Mutating an antibody Fv against a Treponema transcriptional regulator

The binder covers a mostly helical surface of a helix-turn-helix transcriptional regulator from Treponema, where lysines and glutamates lie among leucines, an isoleucine and a tyrosine. Every structure and outcome here is computed, so the effects are plausible predictions that have not been measured.

Target: MFRENLKDIIEYKGLRIKELSAITKINKRTIDSYLDSRAVIPNAEVAVKLAKALGTTVEFLVTGEDSVNPEQKLYSDFDTYRKYKKVVNDLDSLPPELLKPIETMIHSAAETSKKDTVK

Starting Fv: VH: EVQLVESGGGLVQPDGSLRLSCAVSGYTLTFRNELNWIRQAPGKGLEWVASVDGNGRKYYNPSVKGRITISRDDSKNTFYLQMNSLRAEDTAVYYCARAGDSIILGQLAVWGQGTLVTVSS VL: DIQLTQSPSSLSASVGDRVTITCRASQSLEKNLINYLNWYQQKPGKAPKLLIYAATILQSGVPSRFSGSGSGTDFTLTISSLQPEDFATYYCQQTVRYPTTFGQGTKVEIK

Here is the predicted structure of the unmutated complex.
């Protein structure tokens, strides 16, 4: 849905609503209506402005899919973010003293997994 | 209370090497943060030296490419500038700076106080 | 590479004056609705401080007497009523492409 797709890419890009508003010249209250429980879907002209400012497409905002040529590697870091969004958000909420050991554990597990895949 | 503190500056002979460090406190580095080194020669303006983004891509001013390496270690909340083959024109105050929280905008929101590097014979 | 030229290189003004500083880019700084032009203030012996980013957005904690305007290649920093603490050198910076570059600076002195 448009709200969820818009929310995801704003969070990934790290933009504040104030910044998106200033860039697109769309009122902050109007942008809030796209993101809150009202879930307003903007008209096409506004959707183009949002897509440009966020470096995405109107198709992605509406459908959650990018029909760009499959031979292009687009949004690979963003696709990883979406796949692990819940984990990423949970990590962002941790105090540093908890985050550091968890990052170390993840890194160690990843290194062990590399060894397991090598003959 | 976000702070960036540079260290590792000092006097070095021509063709010598130095490693600068920038320790970040009050904020945990994320993949959204581009990290930067900016230098300023005495009495001169600001010059961008190098950047590293959250995916580890590194960008260098052509004037220093091949002699200088930027790196980051998010587990230590620190990033570095390795400088080799130093020349007199590398004499400057070196600032570390963190870009804002957006991966799009790139403004240098937080700066350290700088560390002086002097290259003299 | 994108060159940024500031005007004037220096100026003298009285407390209360309206001050304008311009920054002209050799190429457009606009990409995807964003003008990638930042303004910094630097006092002697101190690190630069961000004032304005994306040409017009005021950084948190910066007094509202500072404002930015312009688009494309021509940008202006305005101090609506100069205060004694505004003695500094001001730099514009583009971040639309690498290498990122700064203007040569504008020194603001009080008469």

Numbering runs sequentially along each chain. Binder residues are marked VH or VL, and unmarked residues belong to the target. Each round mutates the working design, the best one so far.

Round 1 makes VL I57V in CDR-L2, where the isoleucine rests against E19 and A22. Against the target, the variant is predicted to perform worse than the starting design, which is retained. Valine only grazes K18 and A22, suggesting that the missing carbon is needed to reach this helix.

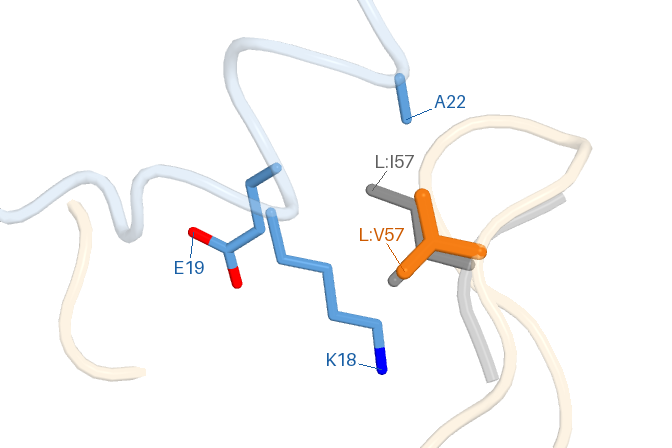
VL I57V beside K18, E19 and A22, with the old side chain gray, the new one orange and target residues blue. In every panel, a dashed line is a polar contact in that particular model; the description keeps to bonds found in a majority of the models.

Round 2 combines VH R32F with VL L33E/Y53V. The arginine hydrogen-bonds to the backbone of E11 and Y12, the leucine lies against K49 and K52, and the tyrosine hydrogen-bonds to R16 and E19. In this binder, the mutations sharply reduce predicted binding and are dropped. No reliable bound arrangement emerges. Removing two hydrogen-bonding side chains may contribute, but the three effects cannot be separated.

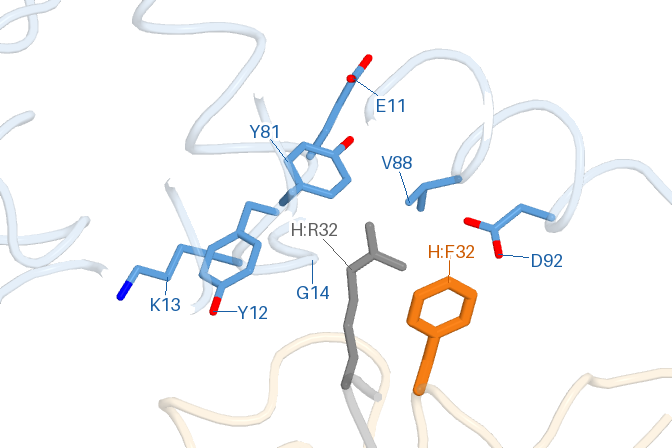
VH R32F, overlaid on the earlier pose, near E11, Y12 and K13.

Round 3 makes VH I104F in CDR-H3, where the isoleucine nestles among K13, L15 and L54. The variant behaves as a weaker binder in the model and is set aside. Phenylalanine keeps K13 and L15 but misses L54, while VH S102 loses its hydrogen bond to the K13 backbone and VH L105 leaves L15 and E19. The bulky ring probably displaces the loop.

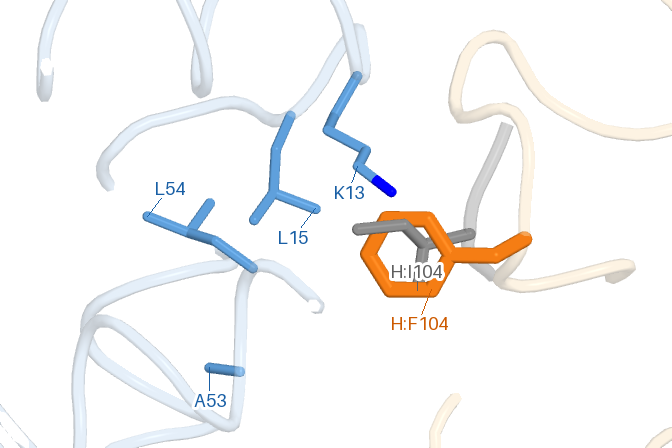
VH I104F with K13, L15, A53 and L54.

Round 4 pairs VH Q107E with VL T100Y. The CDR-H3 glutamine brushes E19, and the CDR-L3 threonine has no lasting target contact. Introducing the pair raises predicted affinity, and both join the working design. The new tyrosine also makes no regular contact, and the glutamate sits near E19, where like charges should repel. These contacts do not explain the gain.

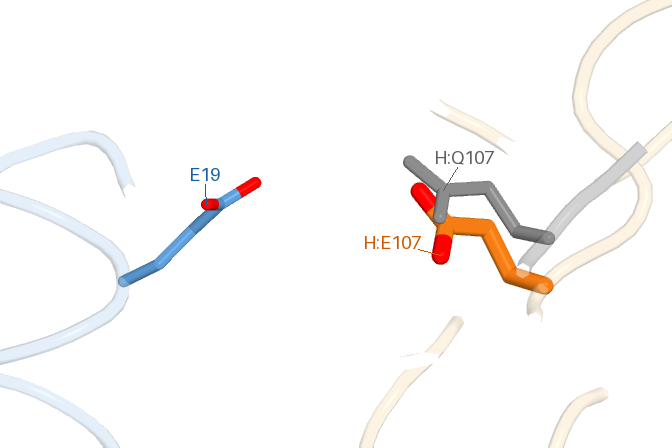
VH Q107E beside E19.

Round 5 tries VH D53A with VL Y53F. The CDR-H2 aspartate does not engage the target, while the framework tyrosine leans on E19 and hydrogen-bonds to it. Where these mutations are made, predicted affinity falls steeply, so neither is kept. Alanine finds no partner, and phenylalanine still touches E19 but lacks the hydroxyl to bond with it. That loss is a likely cause, although the aspartate could matter to the binder's own structure.

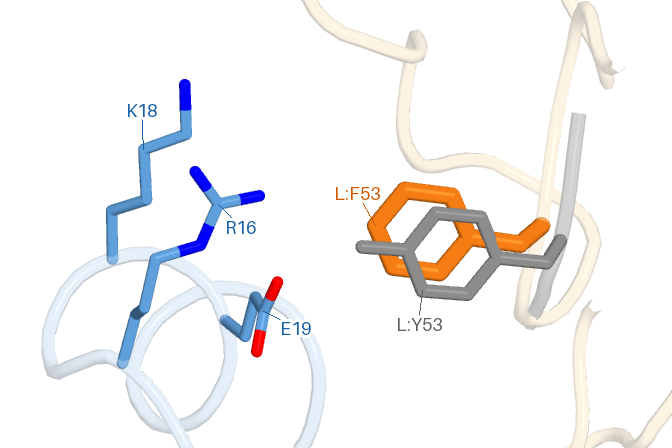
VL Y53F with R16, K18 and E19.

Round 6 combines VH I104M with VL L33W. The isoleucine currently contacts K13 and L15, and the CDR-L1 leucine contacts K49 and K52. Against the target, this variant is predicted to perform far worse than the working design and is discarded. Methionine keeps both partners, while tryptophan trades K49 for A53. A more flexible chain at one site or an oversized ring at the other could spoil the fit.

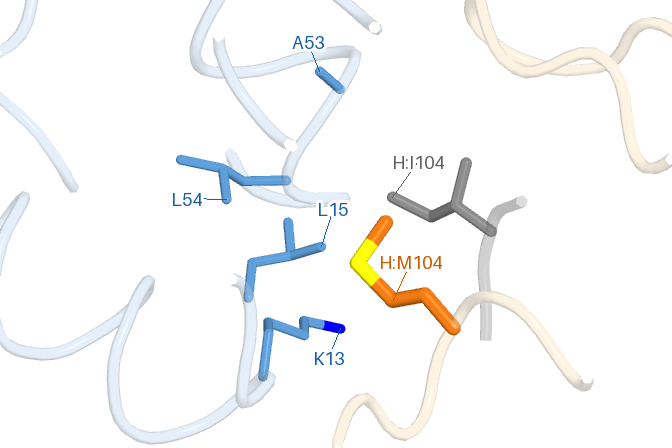
VH I104M with K13, L15, A53 and L54.

Round 7 makes VL I57F, replacing the isoleucine that meets E19 and A22. In this binder, the mutation greatly reduces modelled binding and is dropped. The ring retains both partners and adds I23, so the contacts alone do not explain the loss. Since the smaller valine also fares worse, the site seems to prefer isoleucine's size and shape.

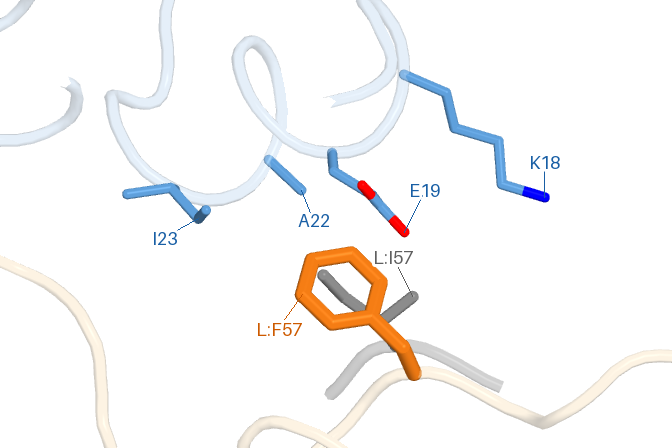
VL I57F with K18, E19, A22 and I23.

Round 8 makes VH R57N, at a CDR-H2 arginine with no persistent target contact. The variant behaves as an improved binder in the model and becomes the working design. Asparagine does not engage the target either, but VH I104 regains L54. The benefit may be indirect, through loop positioning or less positive charge near a lysine-rich surface.

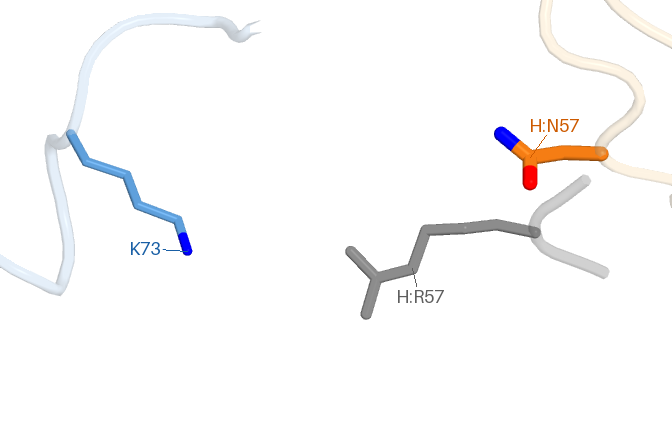
VH R57N shown with K73.

Round 9 combines VH R32S/L105I with VL L33I. The arginine bonds to the E11 and Y12 backbone, the VH leucine covers L15 and E19, and the VL leucine meets K49 and K52. Introducing all three lowers predicted affinity severely, and none is kept. The model cannot place the variant with confidence. Serine is probably too short to replace arginine, though altered branching at either leucine site may also hurt.

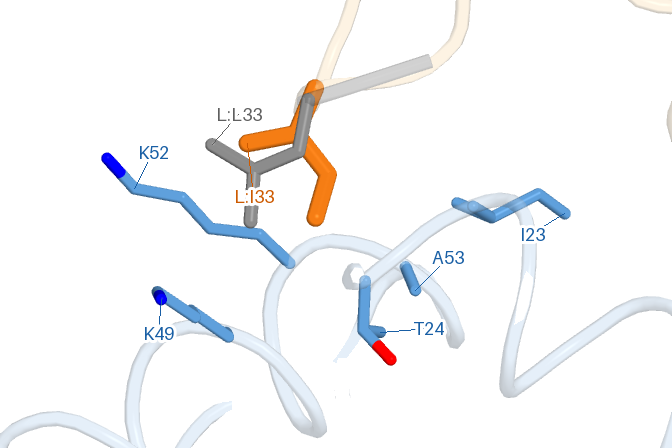
VL L33I with I23, K49, K52 and A53.

Round 10 makes VH R32D alone, replacing the CDR-H1 arginine that bonds to the E11 and Y12 backbone. Where this mutation is made, predicted affinity plunges, and the arginine stays. Again there is no dependable bound structure. Backbone carbonyls need hydrogen-bond donors, which arginine offers at the end of a long chain. Short, negative aspartate presumably fails in both reach and chemistry.

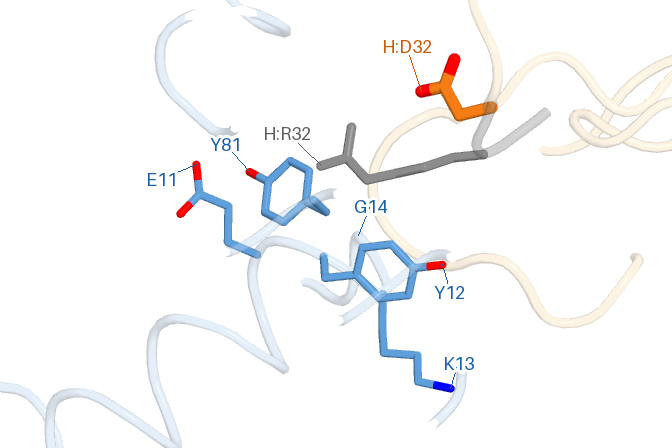
VH R32D, overlaid on the earlier pose, near E11, Y12 and K13.

Round 11 combines VH N55R/G106K with VL K31Y. The CDR-H2 asparagine hydrogen-bonds to D77, while the glycine and lysine have no regular target partners. Against the target, the variant is predicted to perform better than the working design, and all three mutations carry forward. Arginine gives up the hydrogen bond and only skims K73, L74 and D77, and the other two sites remain unengaged. VH S102, however, now settles against G14 and L15. A better-seated CDR-H3 may be responsible, but no single mutation can be credited.

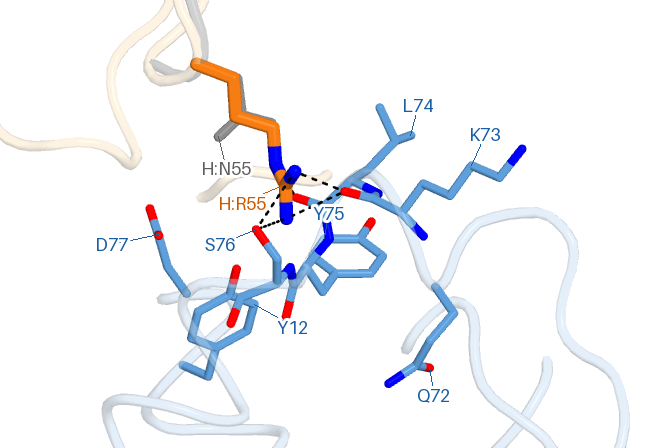
VH N55R near K73, L74 and D77, with the earlier binder overlaid on the new pose.

Round 12 makes VH R32Y/I103G. The arginine holds the E11 and Y12 backbone, while the isoleucine lies against Y12 and K13 and shares a main-chain hydrogen bond with K13. In this binder, the pair strongly reduces predicted binding and is rejected. Tyrosine finds no stable partner, and glycine scarcely reaches K13. New contacts from VH Y27 to L99 and VH S75 to K100 suggest that the binder shifts once both anchors are gone.

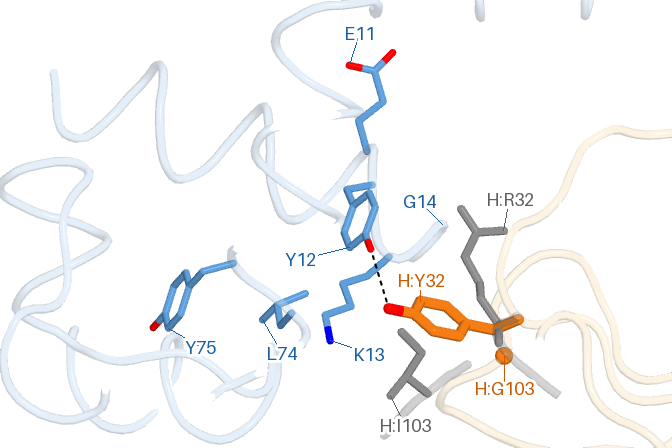
VH R32Y/I103G with E11, Y12, K13 and G14.

Round 13 makes VH S102A/I103F, where the serine touches G14 and L15 and the isoleucine touches Y12 and K13. The variant behaves as a compromised binder in the model and is set aside. Phenylalanine preserves the isoleucine's contacts, including the main-chain bond, but alanine loses G14 and VH I104 loses L54. Either mutation might loosen the loop's fit.

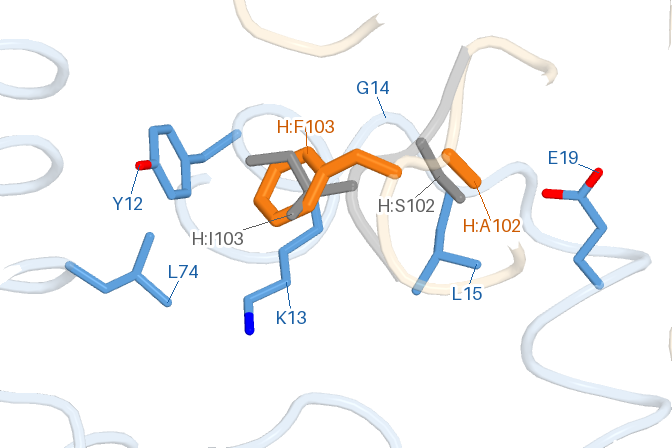
VH S102A/I103F near Y12, K13, G14 and L15, with the earlier binder overlaid on the new pose.

Round 14 combines VH R32G/L105F with VL I57L. The arginine bonds to the E11 and Y12 backbone, the leucine meets L15 and E19, and the isoleucine meets E19 and A22. Introducing these mutations lowers expected affinity by a wide margin, so they are dropped. Glycine loses the backbone bonds and the new VL leucine makes only glancing contact. Phenylalanine adds I23, which apparently cannot compensate and may itself crowd the site.

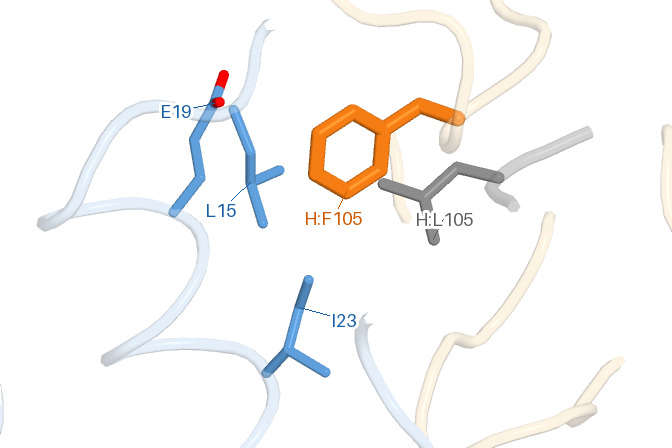
VH L105F with L15, E19 and I23.

Round 15 combines VH D101W/I103L with the reversion VL Y31K. The aspartate brushes K13 and G14, the isoleucine engages Y12 and K13, and the tyrosine has no consistent partner. Where these mutations are made, predicted affinity declines, and the working design stands. Tryptophan remains marginal, leucine keeps the contacts and main-chain bond, and lysine is unengaged. The contacts leave this loss unexplained.

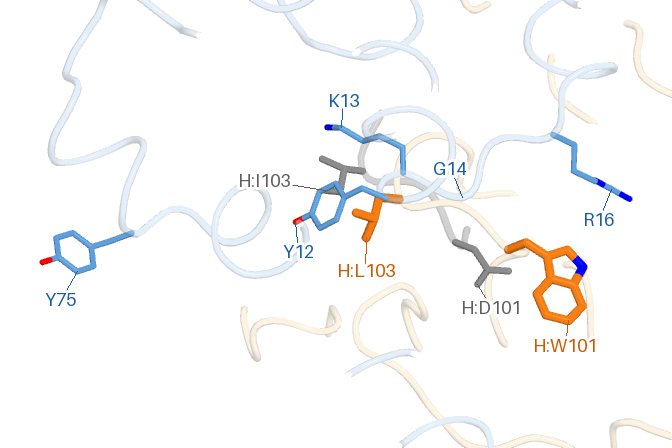
VH D101W/I103L with Y12, K13 and G14.

Round 16 pairs VH R32V with VL Y53G, replacing the hydrogen-bond donors to the E11 and Y12 backbone and to E19. Against the target, the variant is predicted to perform far worse than the working design and is discarded. Valine just reaches Y12, and glycine loses contact. VH S102 swaps its fit against G14 and L15 for a bond to the K13 backbone. Losing a polar anchor on each chain is the likely reason for the decline.

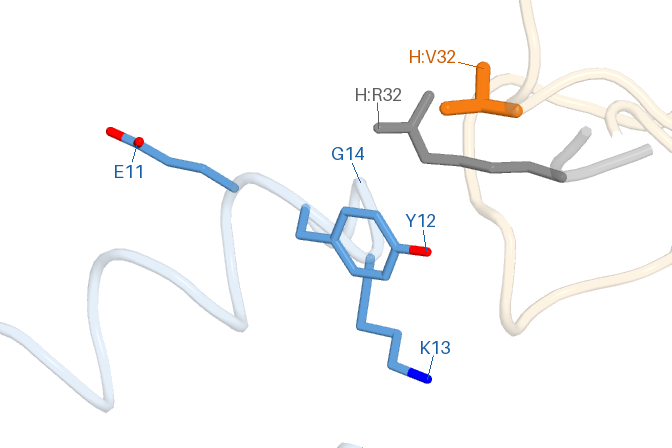
VH R32V with E11, Y12, K13 and G14.

The best design overall carries VH N55R/R57N/G106K/Q107E and VL K31Y/T100Y, and is predicted to bind far better than the start, with a confidently modelled interface.

Final Fv: VH: EVQLVESGGGLVQPDGSLRLSCAVSGYTLTFRNELNWIRQAPGKGLEWVASVDGRGNKYYNPSVKGRITISRDDSKNTFYLQMNSLRAEDTAVYYCARAGDSIILKELAVWGQGTLVTVSS VL: DIQLTQSPSSLSASVGDRVTITCRASQSLEYNLINYLNWYQQKPGKAPKLLIYAATILQSGVPSRFSGSGSGTDFTLTISSLQPEDFATYYCQQTVRYPYTFGQGTKVEIK

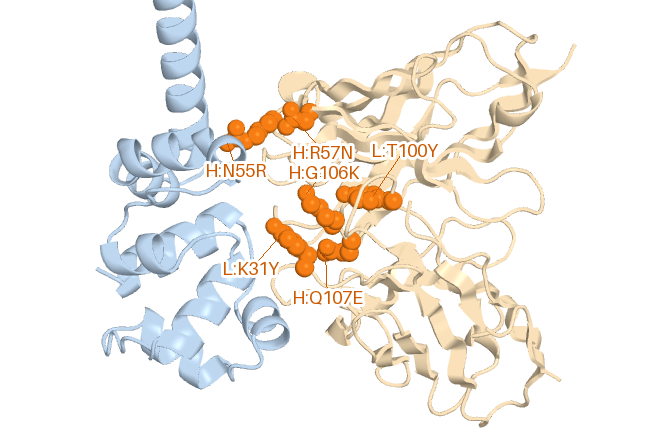
The final complex, with the target pale blue, the binder pale orange and side chains that differ from the start as orange spheres.

For this target, the predictions favor two hydrogen-bond donors: arginine at VH 32 for the E11 and Y12 backbone, and tyrosine at VL 53 for E19. They also favor an aliphatic CDR-H3, with VH I103 on Y12 and K13, VH I104 among K13, L15 and L54, and VH L105 on L15 and E19. Such side chains suit both the target's leucines and the carbon stems of its charged residues. Around them, VH F31 meets Y12, VH S102 meets G14 and L15, VL L33 meets K49 and K52, VL I34 meets I23, and VL I57 meets E19 and A22.

The predictions argue against removing those donors or swapping the aliphatic side chains for aromatic rings. The evidence is most direct at VH 32, VH 104 and VL 57, where single mutations isolate the effect, and at VL 57 even shortening to valine is unfavorable. The computed gains come from leaving this core intact and varying peripheral positions, where the new side chains make little direct contact with the target.